Designing a minibinder against a bacterial dual OB-containing protein

A phenylalanine sits in a loop of the target, a bacterial dual OB-containing domain-containing protein, with a second phenylalanine on one side and an isoleucine on the other.

The target sequence is: MNVLIVGRTKMSGSARCIGGLLPDGSSVRLTKATGHWDTNTPLQVGQVWDIDFDAATQLNPPHVEDVIVKNASLVSTSNNIAADIRSTITPWKGSIGNIFQGLLGFTGGNNGYISKYRGVPDRSTWFWEPDKDLTLRSDNKHYDYKSFFIKRGLSYVGEVPPIPVIAAGTLVRVSLARWWRPDDAPDLEERCYLQLSGWF

The starting minibinder, 84 residues long, is: QYKPVKLTPEELKETVDAFRFMVAVKKDILKHGKAKNFTAEQVLIYENFVKGIKELNPKAKEQLKAIMKKYLSEEDYQVVLLFL

Predicted complex (target, then binder):
């Protein structure tokens, strides 16, 4: 099946998460039967690959997009990734408060998250056209969405070096990290932290 | 040149709710010398809102005064003025 690669994001170490878009508008999280993709994978954002995959047998909401790759061969490279995505799906539009069904909470450090207590959205990744600029935080690791004096952040996890400003209306890919609790906070509820995968 | 912030109904509610929260924290501090009734995470949210307000230009602060005067009680509005 032809899959447009739309996400190549950092995990711990050299590991990489790879996101794809199917012709029917479905998002997939491309996984391996064993181990993780790494920096050596040839899968790059904007490429179309013919991928043979199986559905994952264990899905943990909101991460319902997992598939297991068996074979992959390069088909082509998109001439306009944003146009191809927009022709296939309708992105979310408007404020950060509207993405993921409006279920985001925000930490004291302005970082977005999903929790079971707040409610679990129907997906873990989608596309968004923000109604305001996203501005790189001084840590070079987060982007801030600012409404008046209120800042709300996304962790930047893309492999491409960050740019200072992602202009309003830019097509971006957002995602939720896996359920996670810090090792030093065993009583904290697990959260899926909000991530920015990239822009197109 | 300053452009007034255009707020959707949802953004307006968020802004007013943020000030209600800041007023509640500030009243606690004024009464007890500390934010006695709030978690450490809530105190960080409060501090980040205060920092964000300090970074606003004077015309944005005047717009906030007008909004808060309309939507808050007179008592709470007087507390808002401590931030602006």
């Amino acid at each position: 099946m032809n899959v447009l690669i739309v996400g190549r994001t950092k995990m711990s170490g050299s590991a990489r998460c790879i996101g794809g878009l199917l012709p029917d508008g479905s998002s997939v999280r491309l996984t391996k039967a064993t181990g993780h993709w790494d920096t050596n994978t040839p899968l790059q954002v904007g490429q179309v690959w013919d991928i043979d995959f199986d559905a994952a047998t264990q899905l943990n909401p909101p991460h319902v997009e997992d598939v297991i790759v068996k074979n992959a061969s390069l088909v082509s490279t998109s001439n306009n990734i944003a146009a191809d995505i927009r022709s296939t799906i309708t992105p979310w539009k408007g404020s950060i408060g509207n993405i993921f069904q409006g279920l985001l909470g925000f930490t004291g450090g302005n970082n977005g998250y999903i929790s079971k207590y707040r409610g679990v959205p129907d997906r873990s990744t989608w596309f968004w056209e923000p109604d305001k600029d996203l501005t790189l935080r001084s840590d070079n690791k987060h982007y801030d969405y600012k409404s008046f004096f209120i800042k709300r952040g996304l962790s930047y996890v893309g492999e491409v070096p960050p740019i200072p400003v992602i202009a309003a209306g830019t097509l971006v890919r957002v995602s939720l990290a896996r359920w996670w609790r810090p090792d030093d906070a065993p009583d904290l509820e697990e959260r899926c932290y909000l991530q920015l995968s990239g822009w197109f | 040149q300053y452009k007034p912030v255009k707020l959707t109904p949802e953004e307006l509610k968020e802004t007013v709710d943020a000030f209600r929260f800041m007023v509640a924290v500030k009243k606690d501090i004024l009464k007890h010398g500390k934010a006695k009734n709030f978690t450490a995470e809530q105190v960080l949210i409060y501090e980040n809102f205060v920092k964000g307000i300090k970074e606003l230009n004077p015309k944005a602060k005047e717009q906030l005064k007008a909004i808060m005067k309309k939507y808050l009680s007179e008592e709470d509005y007087q507390v808002v003025l401590l931030f602006l």

That central residue is F149, flanked by F148 and I150, and three binder helices gather around the trio. Binder helix 2 also lies against target T107 and G108, while binder glutamates pair with K132, R152 and R191. Throughout, numbers above 100 belong to the target and lower numbers to the binder. The structures are computer models, and all binding effects are predicted from them, not measured. Each mutant is built on and compared with the incumbent, the best design so far.

F19->V, in helix 1, is predicted to improve binding greatly. Both side chains touch target F149, but with valine, binder T15 also reaches F148 and A18 reaches I150. The smaller residue probably lets the helix settle against the loop. This mutant becomes the incumbent.

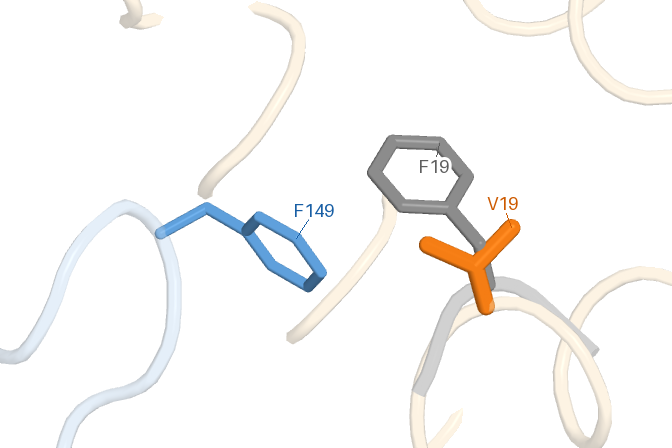
F19->V beside target F149, with the old side chain in gray, the new one in orange and target residues in blue. The close-ups each come from a single predicted structure, whose polar contacts are dashed; the text counts only contacts that most of the models share.

A18->V + I45->Q is predicted to be beneficial, and both mutations are kept. V18 offers a larger hydrophobic surface to F149 and I150. In helix 2, Q45 retains the packing against T107 and G108 and adds hydrogen bonds to the target backbone from F106 to G108. An amide suits exposed backbone, although either mutation could account for the gain.

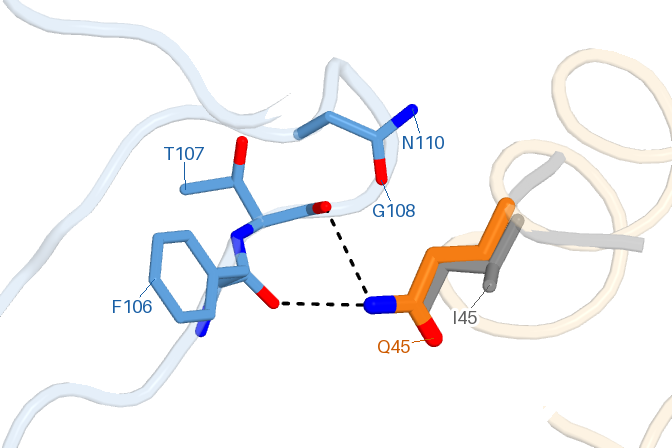
I45->Q with target F106, T107, G108 and N110.

For E14->I + L56->T, the prediction is strongly deleterious. I14 still touches I150 but cannot form the salt bridge to R152. In the binder loop after helix 2, leucine spans both target phenylalanines, whereas threonine reaches only F149. Binder V19 and M22 also lose F149, so several losses may contribute.

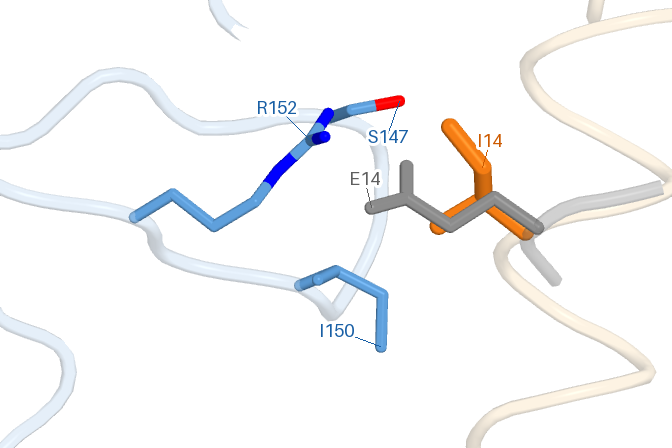
E14->I with target S147, I150 and R152.

F49->Y + I53->M, both in helix 2, is predicted to be neutral. Y49 exchanges packing against F149 and I150 for a hydrogen bond to R152, and methionine meets F149 as isoleucine does. Some contact with T107 and G108 disappears. Gains and losses may cancel, and the incumbent stays.

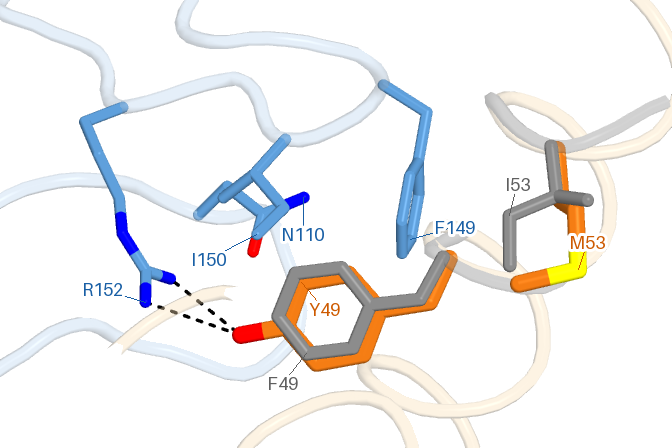
F49->Y + I53->M with target N110, F149, I150 and R152.

Little change in binding is predicted for M22->A + G52->N, which is not adopted. Shortening residue 22 in helix 1 removes its contact with F149. In helix 2, where glycine only grazes F149, asparagine rests against it and hydrogen-bonds to its backbone, perhaps making up the loss.

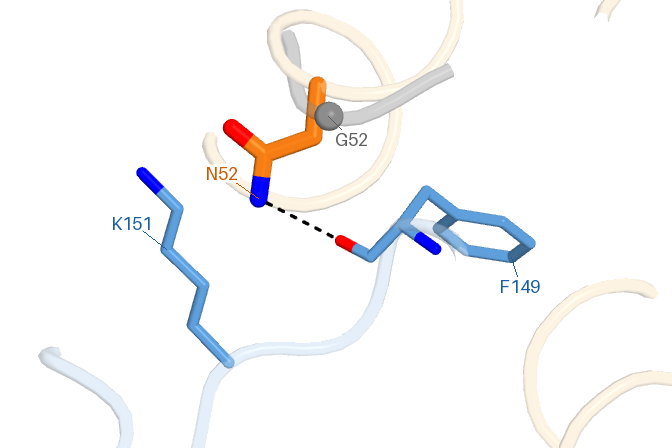
G52->N with target F149 and K151.

V18->L + F49->V is predicted to impair binding severely. Each original residue touches both F149 and I150, but L18 keeps only I150 and V49 only F149. Binder M22 loses F149 too, and Q45 loses its bonds to F106 and T107. Both replacements are hydrophobic, which suggests that shape matters here as well.

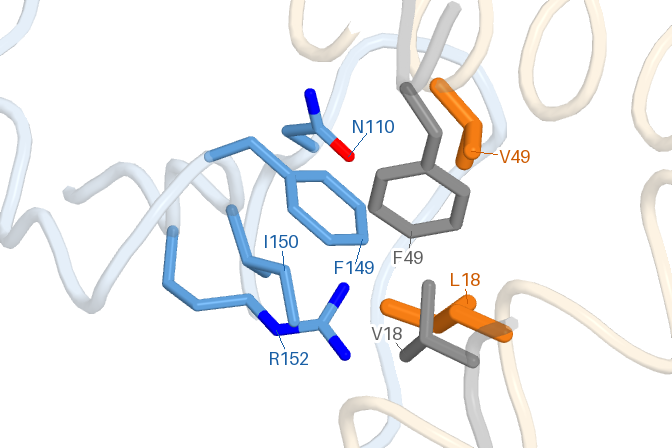
V18->L + F49->V with target N110, F149, I150 and R152.

V19->Y + L56->A is predicted to be highly deleterious. The mutant cannot be placed reliably on the target, so there are no new contacts to interpret. Plausibly, a ring at 19 crowds F149 again, while alanine is too short to cover F148 and F149 as leucine does.

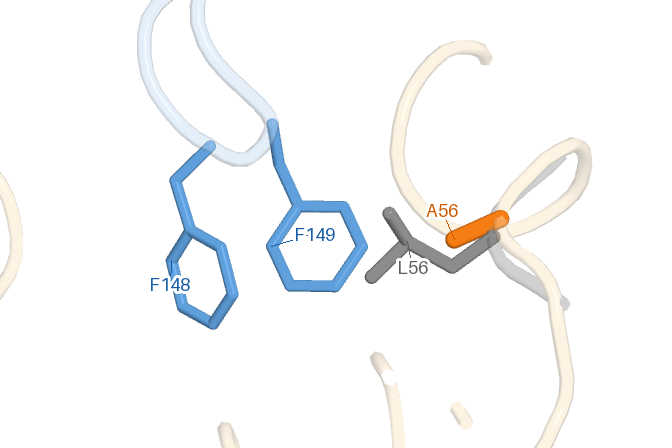
L56->A with target F148 and F149.

On its own, F49->Y is predicted to leave binding about the same. The ring keeps F149 and I150, and the residue gains a hydrogen bond to R152. Such a bond may only repay the cost of taking polar groups out of water. The incumbent retains F49.

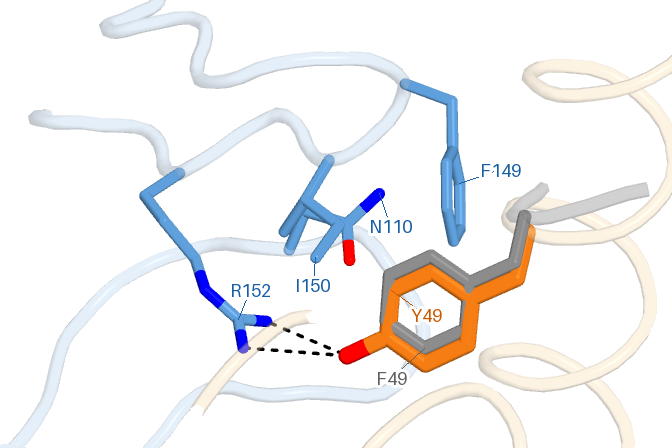
F49->Y with target N110, F149, I150 and R152.

With M22->R + L64->Y, binding is predicted to be badly impaired, and no dependable bound arrangement emerges. In the incumbent, M22 touches F149, and L64 in helix 3 touches both phenylalanines. A charge beside this hydrophobic patch, a bulky ring within it, or both could be responsible.

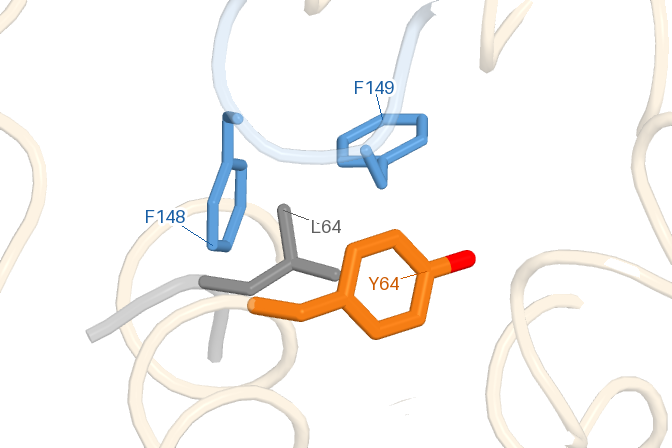
L64->Y with target F148 and F149.

Q45->H + I53->F is predicted to impair binding sharply. Histidine preserves the bonds to the F106 and T107 backbone, though not the one to G108. F53 still meets F149, but binder F49 loses both F149 and I150. The new ring may displace its neighbor, although the two mutations are not separated here.

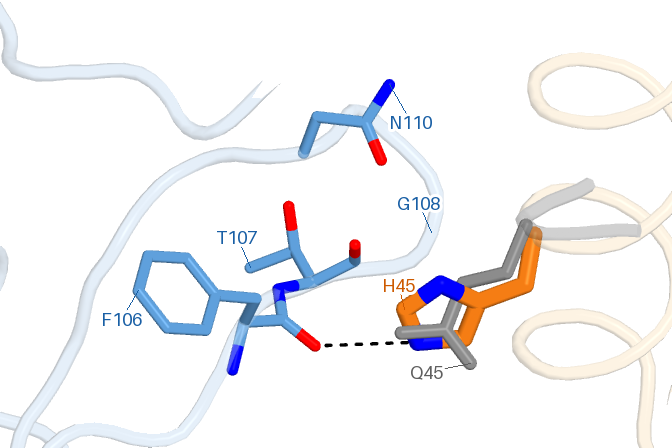
Q45->H with target F106, T107, G108 and N110.

V18->Y + M22->A has a strongly deleterious predicted effect. Y18 touches only I150, and positions 18, 19 and 22 all let go of F149, while Q45 loses T107. Because M22->A is tolerated alongside N52, suspicion falls on the large tyrosine, but that asparagine may have masked a cost of the alanine.

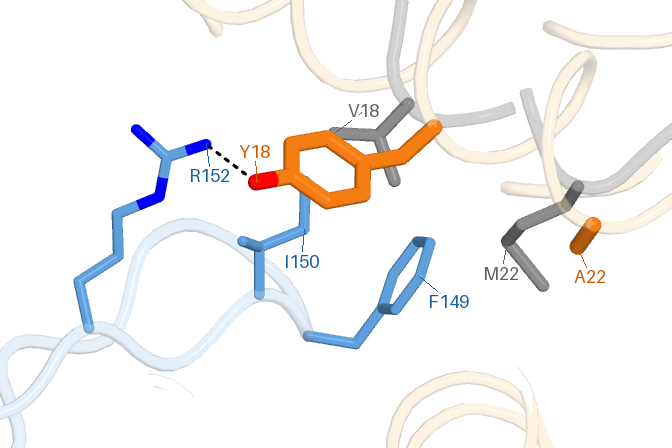
V18->Y + M22->A with target F149, I150 and R152.

E41->Y + F49->I is predicted to impair binding greatly. E41, in helix 2, lies against T107 and G108 and forms a salt bridge with R191; tyrosine gives up all of this and merely brushes A185. I49 keeps F149 but not I150. Losing either the charge or the ring could be costly.

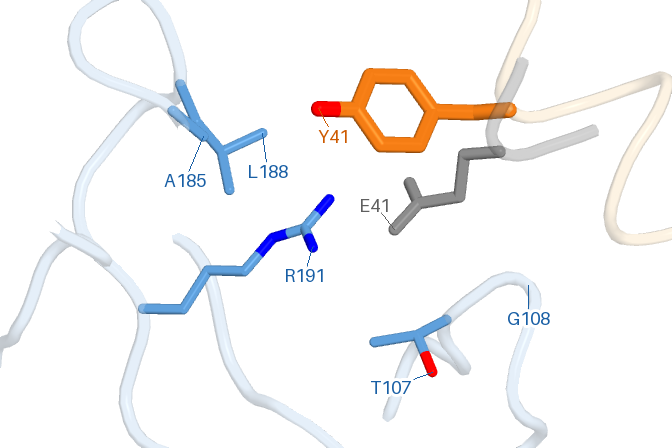
E41->Y with target T107, G108, A185, L188 and R191.

L12->I + F49->Y is predicted to improve binding and becomes the incumbent. Y49 holds F149 and hydrogen-bonds to R152, while its I150 contact and a few others elsewhere lapse. Since F49->Y alone is neutral, the comparison points to I12, at least in the presence of Y49. Yet neither side chain at this helix 1 position steadily touches the target, so the contacts do not explain the gain.

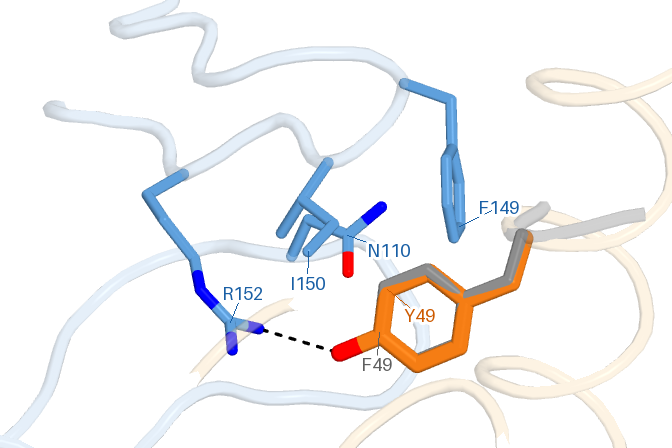
F49->Y among target N110, F149, I150 and R152.

The single mutation L56->Y is predicted to be very deleterious. Tyrosine still touches F148 and F149 and even adds hydrogen bonds to their backbone, while F148 gains binder Q63 and loses V5. These contacts give no clear reason for so large an effect, though the ring may fit poorly in a space suited to leucine.

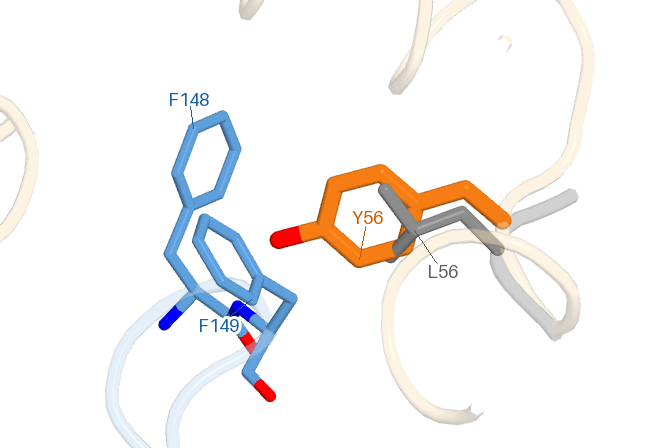
L56->Y with target F148 and F149.

The prediction for G52->N + I53->M is neutral, so neither is carried forward. N52 again adds packing and a backbone hydrogen bond at F149, and M53 maintains the contact that isoleucine makes there. Both appear tolerated, but extra contact does not guarantee a benefit.

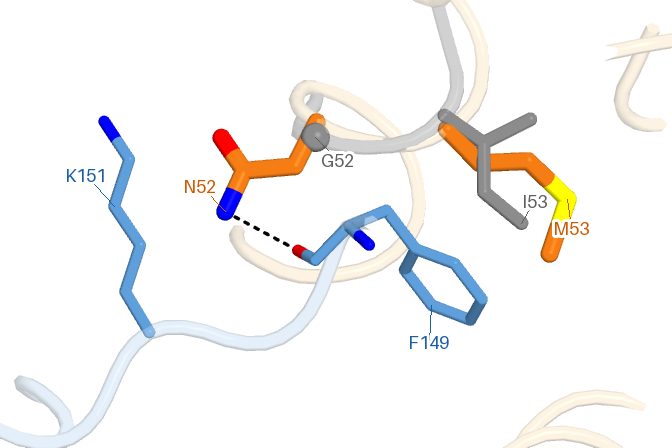
G52->N + I53->M with target F149 and K151.

L56->V is predicted to impair binding. Valine keeps F149 but loses F148, as threonine does. As it is still hydrophobic, the likely problem is its shorter reach.

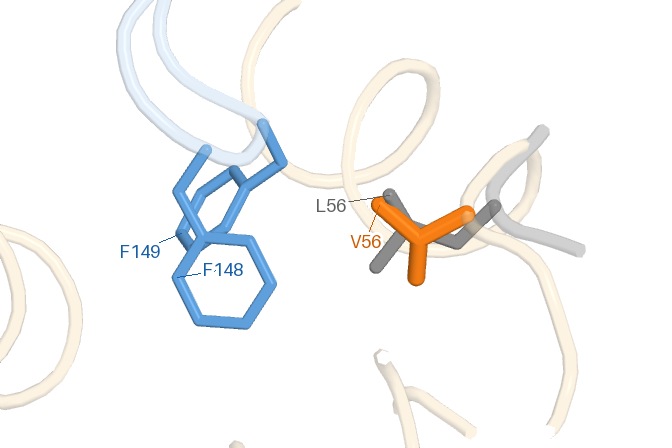
L56->V with target F148 and F149.

I53->Y is predicted to be deleterious. Tyrosine retains the contact with F149, and binder L64 regains its own, but Y49 loses hold of that ring. This echoes the mutant carrying F53 and suggests that an aromatic residue at 53 competes with residue 49 for the same surface.

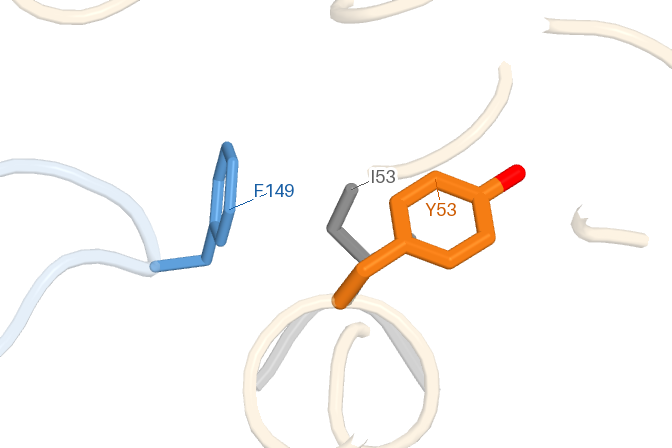
I53->Y with target F149.

The best design overall carries L12->I + A18->V + F19->V + I45->Q + F49->Y and is predicted to bind far better than the start.

Its sequence is: QYKPVKLTPEEIKETVDVVRFMVAVKKDILKHGKAKNFTAEQVLQYENYVKGIKELNPKAKEQLKAIMKKYLSEEDYQVVLLFL

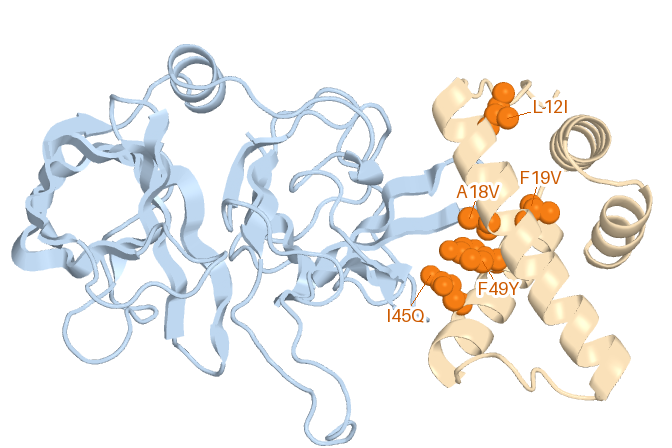
The whole final complex, with the target in pale blue, the binder in pale orange and side chains that differ from the start as orange spheres.

The predictions favor a closely fitted hydrophobic cradle for target F148, F149 and I150. It uses valines at binder positions 18 and 19, phenylalanine or tyrosine at 49, isoleucine or methionine at 53, and leucine at 56 to span both target rings, with V5, L7, T15, M22 and L64 completing the lining. Around it, the favored design has amides at 45 and 48 for the target backbone at T107 and G108, and glutamates at 11, 14 and 41 for K132, R152 and R191. Isoleucine at 12 is favored alongside Y49, for reasons that remain unclear.

The predictions argue against aromatic rings at 19, 53 and 56, and against shortening L56. On the weaker evidence of paired mutations, they also discourage large residues at 18, aliphatic residues at 49, arginine at 22, tyrosine at 64, and removing the charge at 14 or 41.